Mutations of a minibinder against a DUF6673 domain-containing protein

The target is a DUF6673 domain-containing protein from the Terrabacteria group.

Target sequence: MIEINGIKLEADFMDADFIGQYEDATRHLQQHALAQKVKHYDSLKEGYLEQIKVVNLYFNEIFGEGTADKIFAGKEKNLMAHLQAVATLTDWGNAEKKRLNDFTNKYTQRQAAQVQRQKAQMAGLVFHGKK

Starting minibinder: MSREDLRLLRRILDPIEYEHGKSPEGAAALFLIFSFLFIMRQFGGGTSEEERELFREAERAYERYRRS

Predicted starting complex, target first:
């Protein structure tokens, strides 16, 4: 679960549909951003509105249609609010990946230690039996 | 661009540059912010020293990402 502008968004990196939408939307955001870099705009307003459109698409692709309307209510044409929201989601996504990776490493280390302790016990039993 | 806007934009850029620039999410966010800065520059952005420093910093970050 992530909260942006008071709106709680369903987010679960262990859900296959969610992670797939997140990955696809991220790839599309990068593609749109690179295309915008080489595009000529007739005005600053036009450039701002194209960036806002790309950010709205990004959130709607991840969380479903209508999401951008909710999180940007009252700020529909404010570009900085949109860029901030992207940064917030980026920071959250990387933190979530780190938590899952740290959990996995900690669990794996506990299992490896358990196996080594069991091996030491079995080796001890065999050693005593020979004596 | 106001001093408040510059401060907010720098707060967005710094974590992406230092912590997230190699992740797919971080790269996408960097490219979005760089395209915004190029749009600003096309229409006369960078008149203050603070704005010019931000543009230079963004360009260095883009070049580091492109090389990696």
């Amino acid at each position: 679960m992530i909260e942006i502008n008071g709106i709680k968004l369903e987010a679960d990196f262990m859900d296959a549909d969610f992670i797939g939408q997140y990955e696809d939307a991220t790839r599309h955001l990068q593609q749109h951003a690179l295309a915008q870099k080489v595009k000529h705009y007739d005005s600053l307003k036009e450039g701002y509105l194209e960036q806002i459109k790309v950010v709205n698409l990004y959130f709607n692709e991840i969380f479903g249609e209508g999401t951008a309307d909710k999180i940007f209510a009252g700020k529909e044409k404010n570009l900085m609010a949109h860029l901030q929201a992207v940064a917030t989601l980026t920071d959250w996504g990387n933190a979530e990946k780190k938590r899952l990776n740290d959990f996995t490493n900690k669990y794996t280390q506990r299992q490896a230690a358990q196996v080594q302790r069991q091996k030491a016990q079995m080796a001890g039993l065999v050693f005593h039996g020979k004596k | 661009m106001s001093r408040e806007d510059l401060r907010l934009l720098r707060r967005i850029l710094d974590p992406i540059e230092y912590e997230h620039g190699k992740s797919p999410e971080g790269a996408a966010a960097l490219f979005l912010i760089f395209s915004f800065l190029f749009i600003m520059r096309q229409f006369g952005g960078g008149t203050s020293e603070e704005e010019r420093e931000l543009f230079r910093e963004a360009e260095r970050a883009y070049e580091r990402y492109r090389r990696s």

All structures and effects on binding described here come from computational prediction, not from laboratory measurement.

Candidate 1. The Lys22Gly variant is predicted to bind more strongly than the starting design and becomes the incumbent. Neither residue at this binder loop position holds a steady target contact, but elsewhere binder His20 now packs against target Thr90, and binder Tyr62 against target Leu34. Glycine's backbone freedom may help the neighbouring helices settle onto the target.

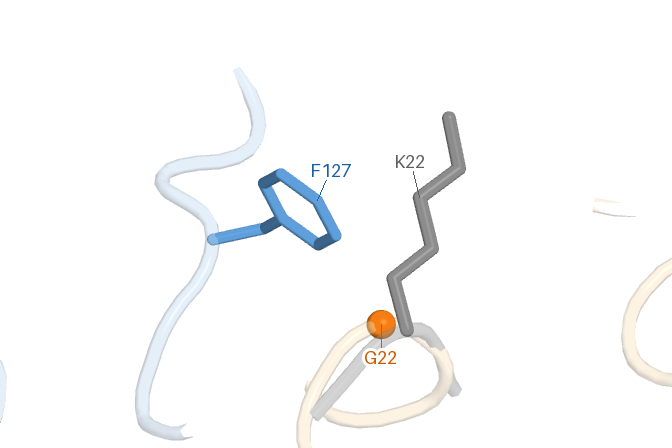
Lys22Gly and target Phe127, with the old side chain in gray, the new residue in orange and the target in blue. These views use one predicted model apiece and draw its polar contacts as dashes; the discussion ignores those that don't recur across predictions.

Candidate 2. In silico, Phe36Pro should sharply lower affinity. In the incumbent, Phe36 projects from helix 2 into a hydrophobic patch formed by target Tyr48, Leu79 and Leu83; with proline, no reliable bound arrangement emerges. Proline removes the aromatic ring and probably also distorts the helix.

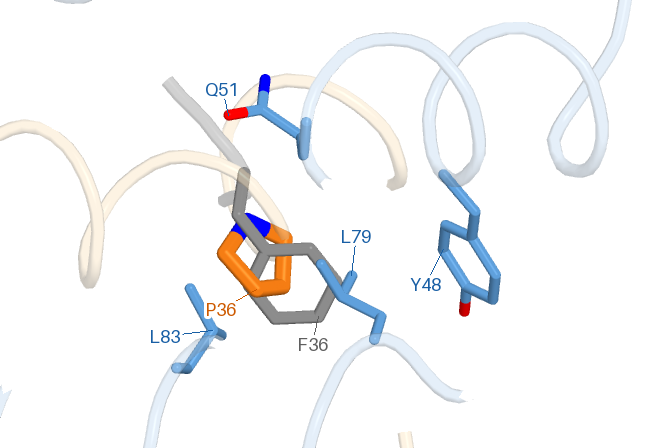
Phe36Pro with target Tyr48, Gln51, Leu79 and Leu83.

Candidate 3. Under Phe36Arg, the interface is expected to become much weaker. Again the binder cannot be placed with confidence. Arginine suits a helix, so the likely difficulty is that a charged group replaces the ring lying against target Tyr48, Leu79 and Leu83.

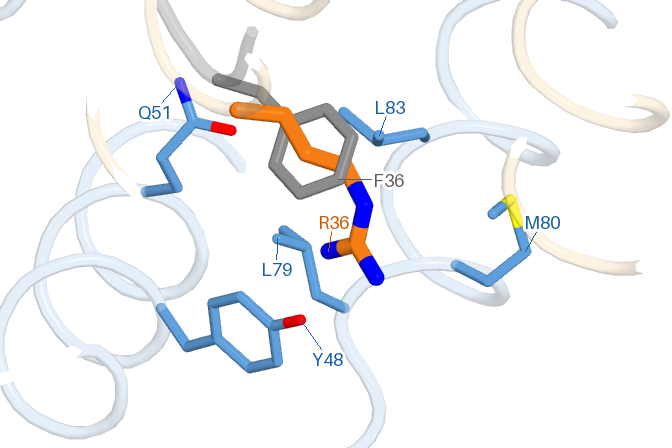
Phe36Arg, superimposed on the earlier design's pose, with target Tyr48, Gln51, Leu79, Met80 and Leu83.

Candidate 4. Once Phe36Val/Phe43Met is introduced, modelled binding becomes far weaker. Binder Val36 still meets target Leu79 and Leu83 but loses Tyr48, while Met43, in the loop after helix 2, keeps target Ser43 and Leu44 but loses Tyr41 and Asp42. Hydrogen bonds to target Gln36 and Gln51 also disappear. Both replacements seem to cover less of the target than the rings do, although their effects cannot be separated.

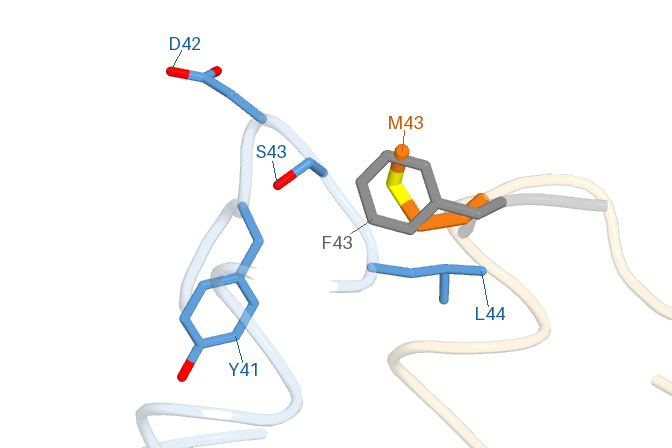
Phe43Met with target Tyr41, Asp42, Ser43 and Leu44.

Candidate 5. The Glu25Asp variant is predicted to be a much weaker binder than the incumbent. Glu25, early in binder helix 2, forms a hydrogen bond with target Tyr22 and a salt bridge with Lys97, while resting against Thr90 and Asn94. Aspartate yields no dependable model of the complex. It keeps the charge but is one methylene shorter, which suggests that reach is essential here.

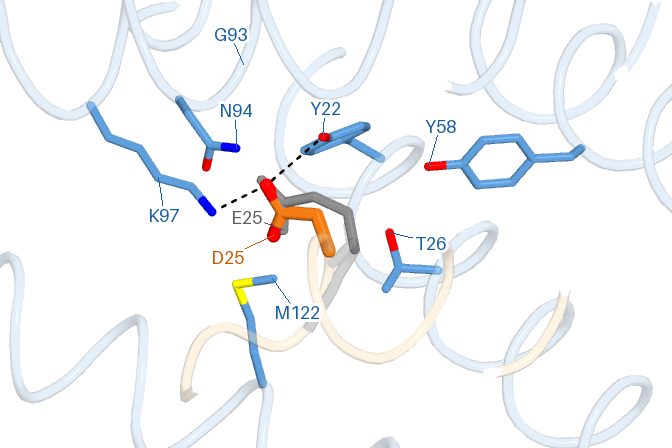
Glu25Asp with target residues including Tyr22, Asn94 and Lys97.

Candidate 6. In silico, Gln42Lys should leave affinity essentially unchanged, and it is not retained. At the end of binder helix 2, lysine preserves glutamine's hydrogen bond to target His40 but loses the one to the backbone of Tyr41. That second bond appears dispensable.

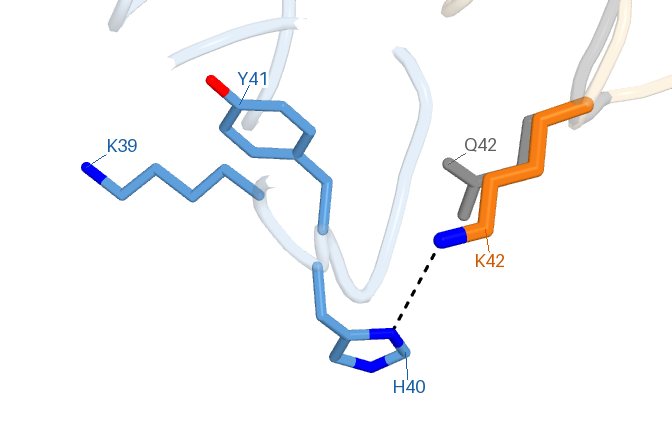
Gln42Lys with target Lys39, His40 and Tyr41.

Candidate 7. Under Ala27Lys, the computed interface becomes stronger, and the mutation joins Lys22Gly in the incumbent. Alanine at this helix 2 position has no steady target contact, and lysine only grazes target Gln30. Nearby, binder Leu32 exchanges packing against target Val86 for Gln51, and binder Ser35 shifts a hydrogen bond from target Gln36 to the backbone of Ala33. With gains and losses mixed, the contacts do not clearly explain the improvement.

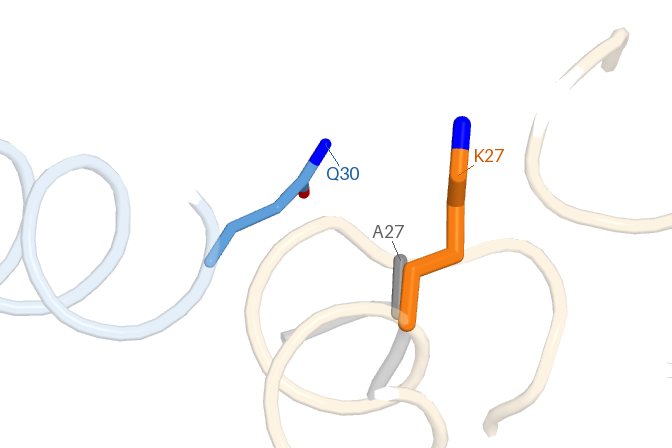
Ala27Lys with target Gln30.

Candidate 8. With Ser35Asn, the binder is expected to hold neither more tightly nor more weakly, and the incumbent stands. The asparagine, in helix 2, keeps serine's hydrogen bond to the backbone of target Ala33 and adds one to Gln36. The extra bond may only repay the cost of taking these polar groups out of water.

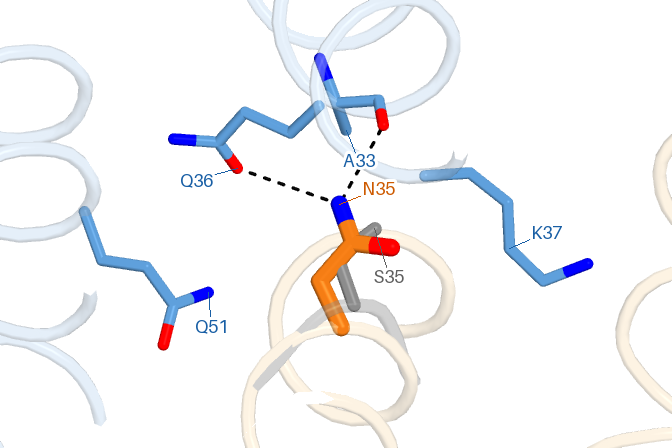
Ser35Asn with target Ala33, Gln36, Lys37 and Gln51.

Candidate 9. The Pro24Asn variant is a weaker binder than the incumbent in the prediction. Pro24, at the start of binder helix 2, brushes target Thr26, Gln30 and Lys97, and asparagine retains only the first two of these faint contacts. Proline's value may lie more in fixing the first turn of the helix than in touching the target.

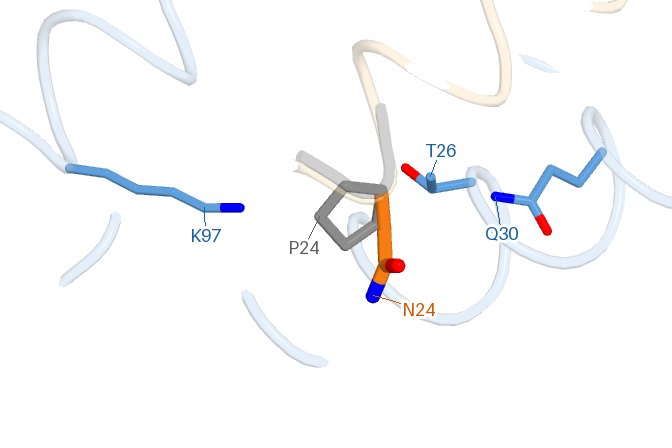
Pro24Asn with target Thr26, Gln30 and Lys97.

Candidate 10. In silico, Pro24Tyr should lower affinity. Tyrosine makes fuller contact than proline, lying against target Thr26, Arg27 and Gln30, but the adjacent binder Glu25 loses its packing against target Thr90. Both replacements are consistent with proline shaping the backbone next to a sensitive residue.

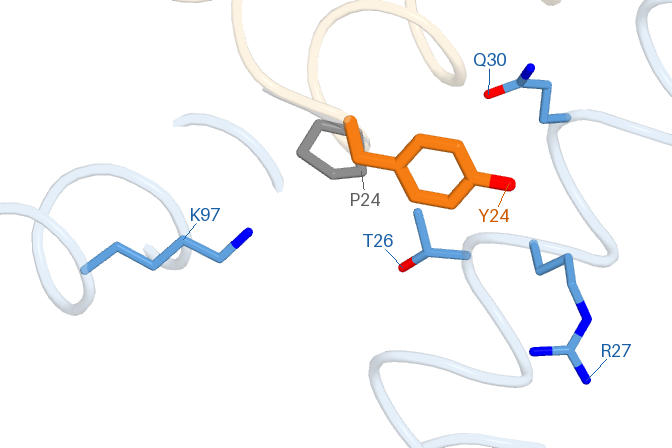
Pro24Tyr with target Thr26, Arg27, Gln30 and Lys97.

Candidate 11. Under Met40Val/Phe43His, the interface is predicted to strengthen, and both mutations enter the incumbent. Binder Met40, in helix 2, packs against target Leu44, whereas valine only skims Leu44 and Tyr48. In the binder loop, His43 preserves the ring's packing against target Asp42, Ser43 and Leu44 and forms a hydrogen bond to the backbone of Tyr41, which binder Gln42 gives up. A polar ring plausibly suits this target loop, but neither mutation is tested alone.

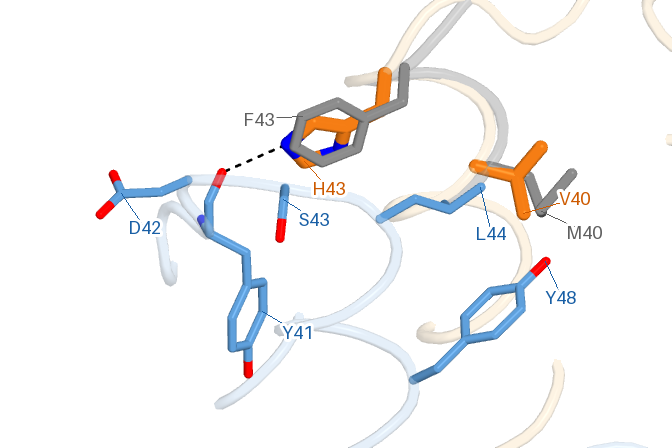
Met40Val/Phe43His with target Tyr41, Asp42, Ser43, Leu44 and Tyr48.

Candidate 12. Once Ala29Leu is introduced, modelled binding weakens. Alanine in binder helix 2 lightly touches target Leu29, Val86 and Thr90; leucine presses against Val86, Ala87 and Thr90. Binder helix 1 then changes its contacts: Ile12 leaves target Leu83 and Gln84 for Ala87, which binder Ile16 loses. The larger side chain probably crowds that helix out of position.

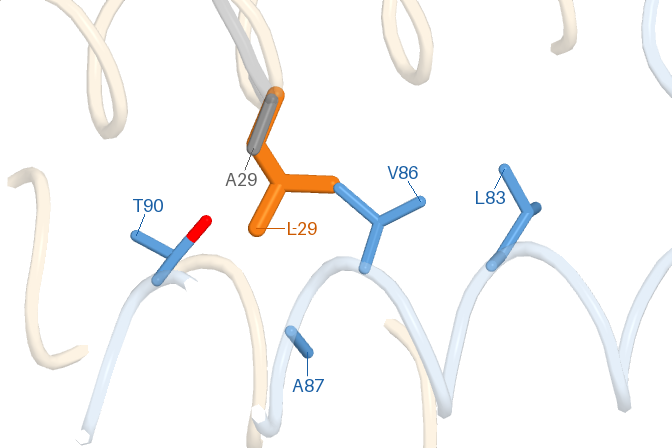
Ala29Leu with target Leu83, Val86, Ala87 and Thr90.

Candidate 13. The Leu9Phe variant is computed to bind more weakly than the incumbent. Either side chain at this helix 1 position makes only marginal contact with target Met80 and Leu83, so the contacts leave the loss unexplained.

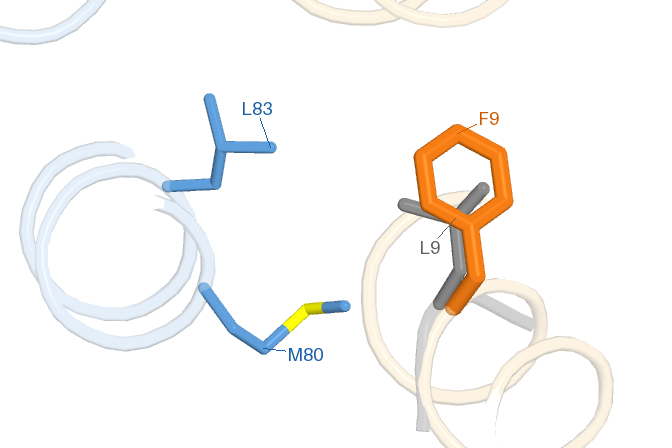
Leu9Phe with target Met80 and Leu83.

Candidate 14. In silico, Tyr62Phe should not appreciably alter affinity, and the incumbent keeps tyrosine. Both rings reach from binder helix 3 to target Leu34 and Lys37, suggesting that the hydroxyl contributes little.

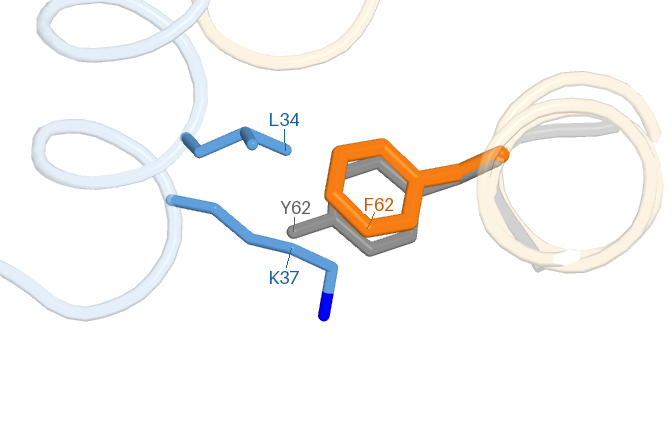
Tyr62Phe with target Leu34 and Lys37.

Candidate 15. Under Phe36Tyr/Tyr62Phe, the interface is expected to become far weaker. Because Tyr62Phe alone is neutral, Phe36Tyr is the probable cause. Both rings keep their target partners, although binder Glu59 loses its salt bridge to target Lys37. The likely penalty is burial of a hydroxyl among target Tyr48, Leu79 and Leu83, a cost that the unchanged packing would not reveal.

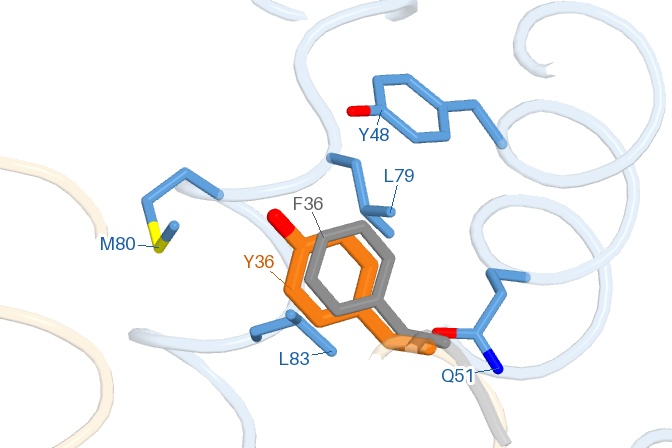
Phe36Tyr with target Tyr48, Gln51, Leu79, Met80 and Leu83.

Candidate 16. Once Ala28Ser is introduced, predicted binding is neither tighter nor weaker, and the mutation is set aside. Serine in binder helix 2 preserves alanine's packing against target Leu29 and Gln30 and adds a hydrogen bond to the backbone of Thr26. As at binder position 35, desolvation may offset the new bond.

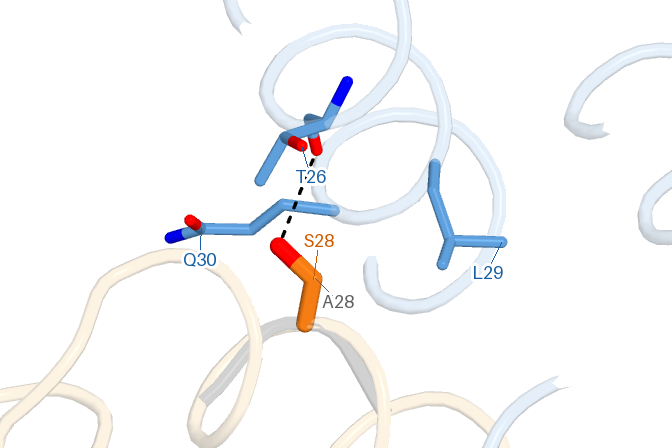
Ala28Ser with target Thr26, Leu29 and Gln30.

The best design overall is candidate 11, which carries Lys22Gly/Ala27Lys/Met40Val/Phe43His. Its interface is modelled with confidence, and it is predicted to bind far better than the starting design.

Final sequence: MSREDLRLLRRILDPIEYEHGGSPEGKAALFLIFSFLFIVRQHGGGTSEEERELFREAERAYERYRRS

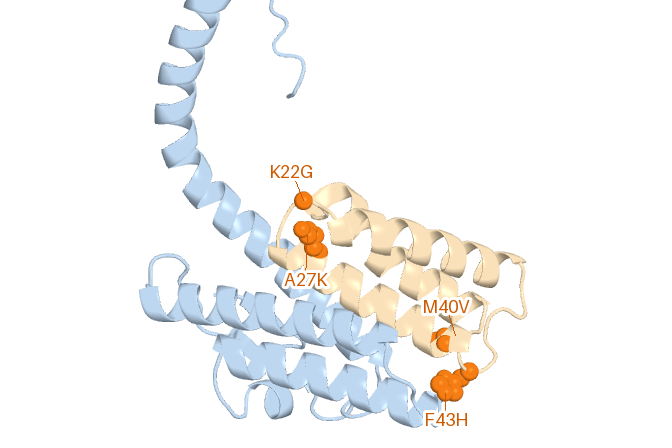
The final complex, with the target in pale blue, the binder in pale orange and the side chains that differ from the start as orange spheres.

Against this target, the predictions favor an interface built around binder helix 2, with two especially demanding positions. Position 36 calls for phenylalanine, a fully nonpolar ring, against target Tyr48, Leu79 and Leu83. Position 25 calls for glutamate, long enough to reach target Tyr22 and Lys97. Binder Phe31, Leu32, Phe38 and Ile39 extend the packing, supported by Leu8, Ile12, Ile16 and His20 from helix 1, although none of these is varied here.

Around this core, the predictions favor a binder with glycine at 22, proline at 24, lysine at 27, small side chains at 28 and 29, and valine at 40 paired with histidine at 43. Either tyrosine or phenylalanine serves at 62. They disfavor proline, charge or a hydroxyl at 36, the Val36/Met43 pair, a shorter acid at 25, and greater bulk at 9 or 29. Added hydrogen bonds at 28 and 35 bring no predicted gain, and added packing at 24 and 29 comes with lost contacts nearby and weaker predicted binding.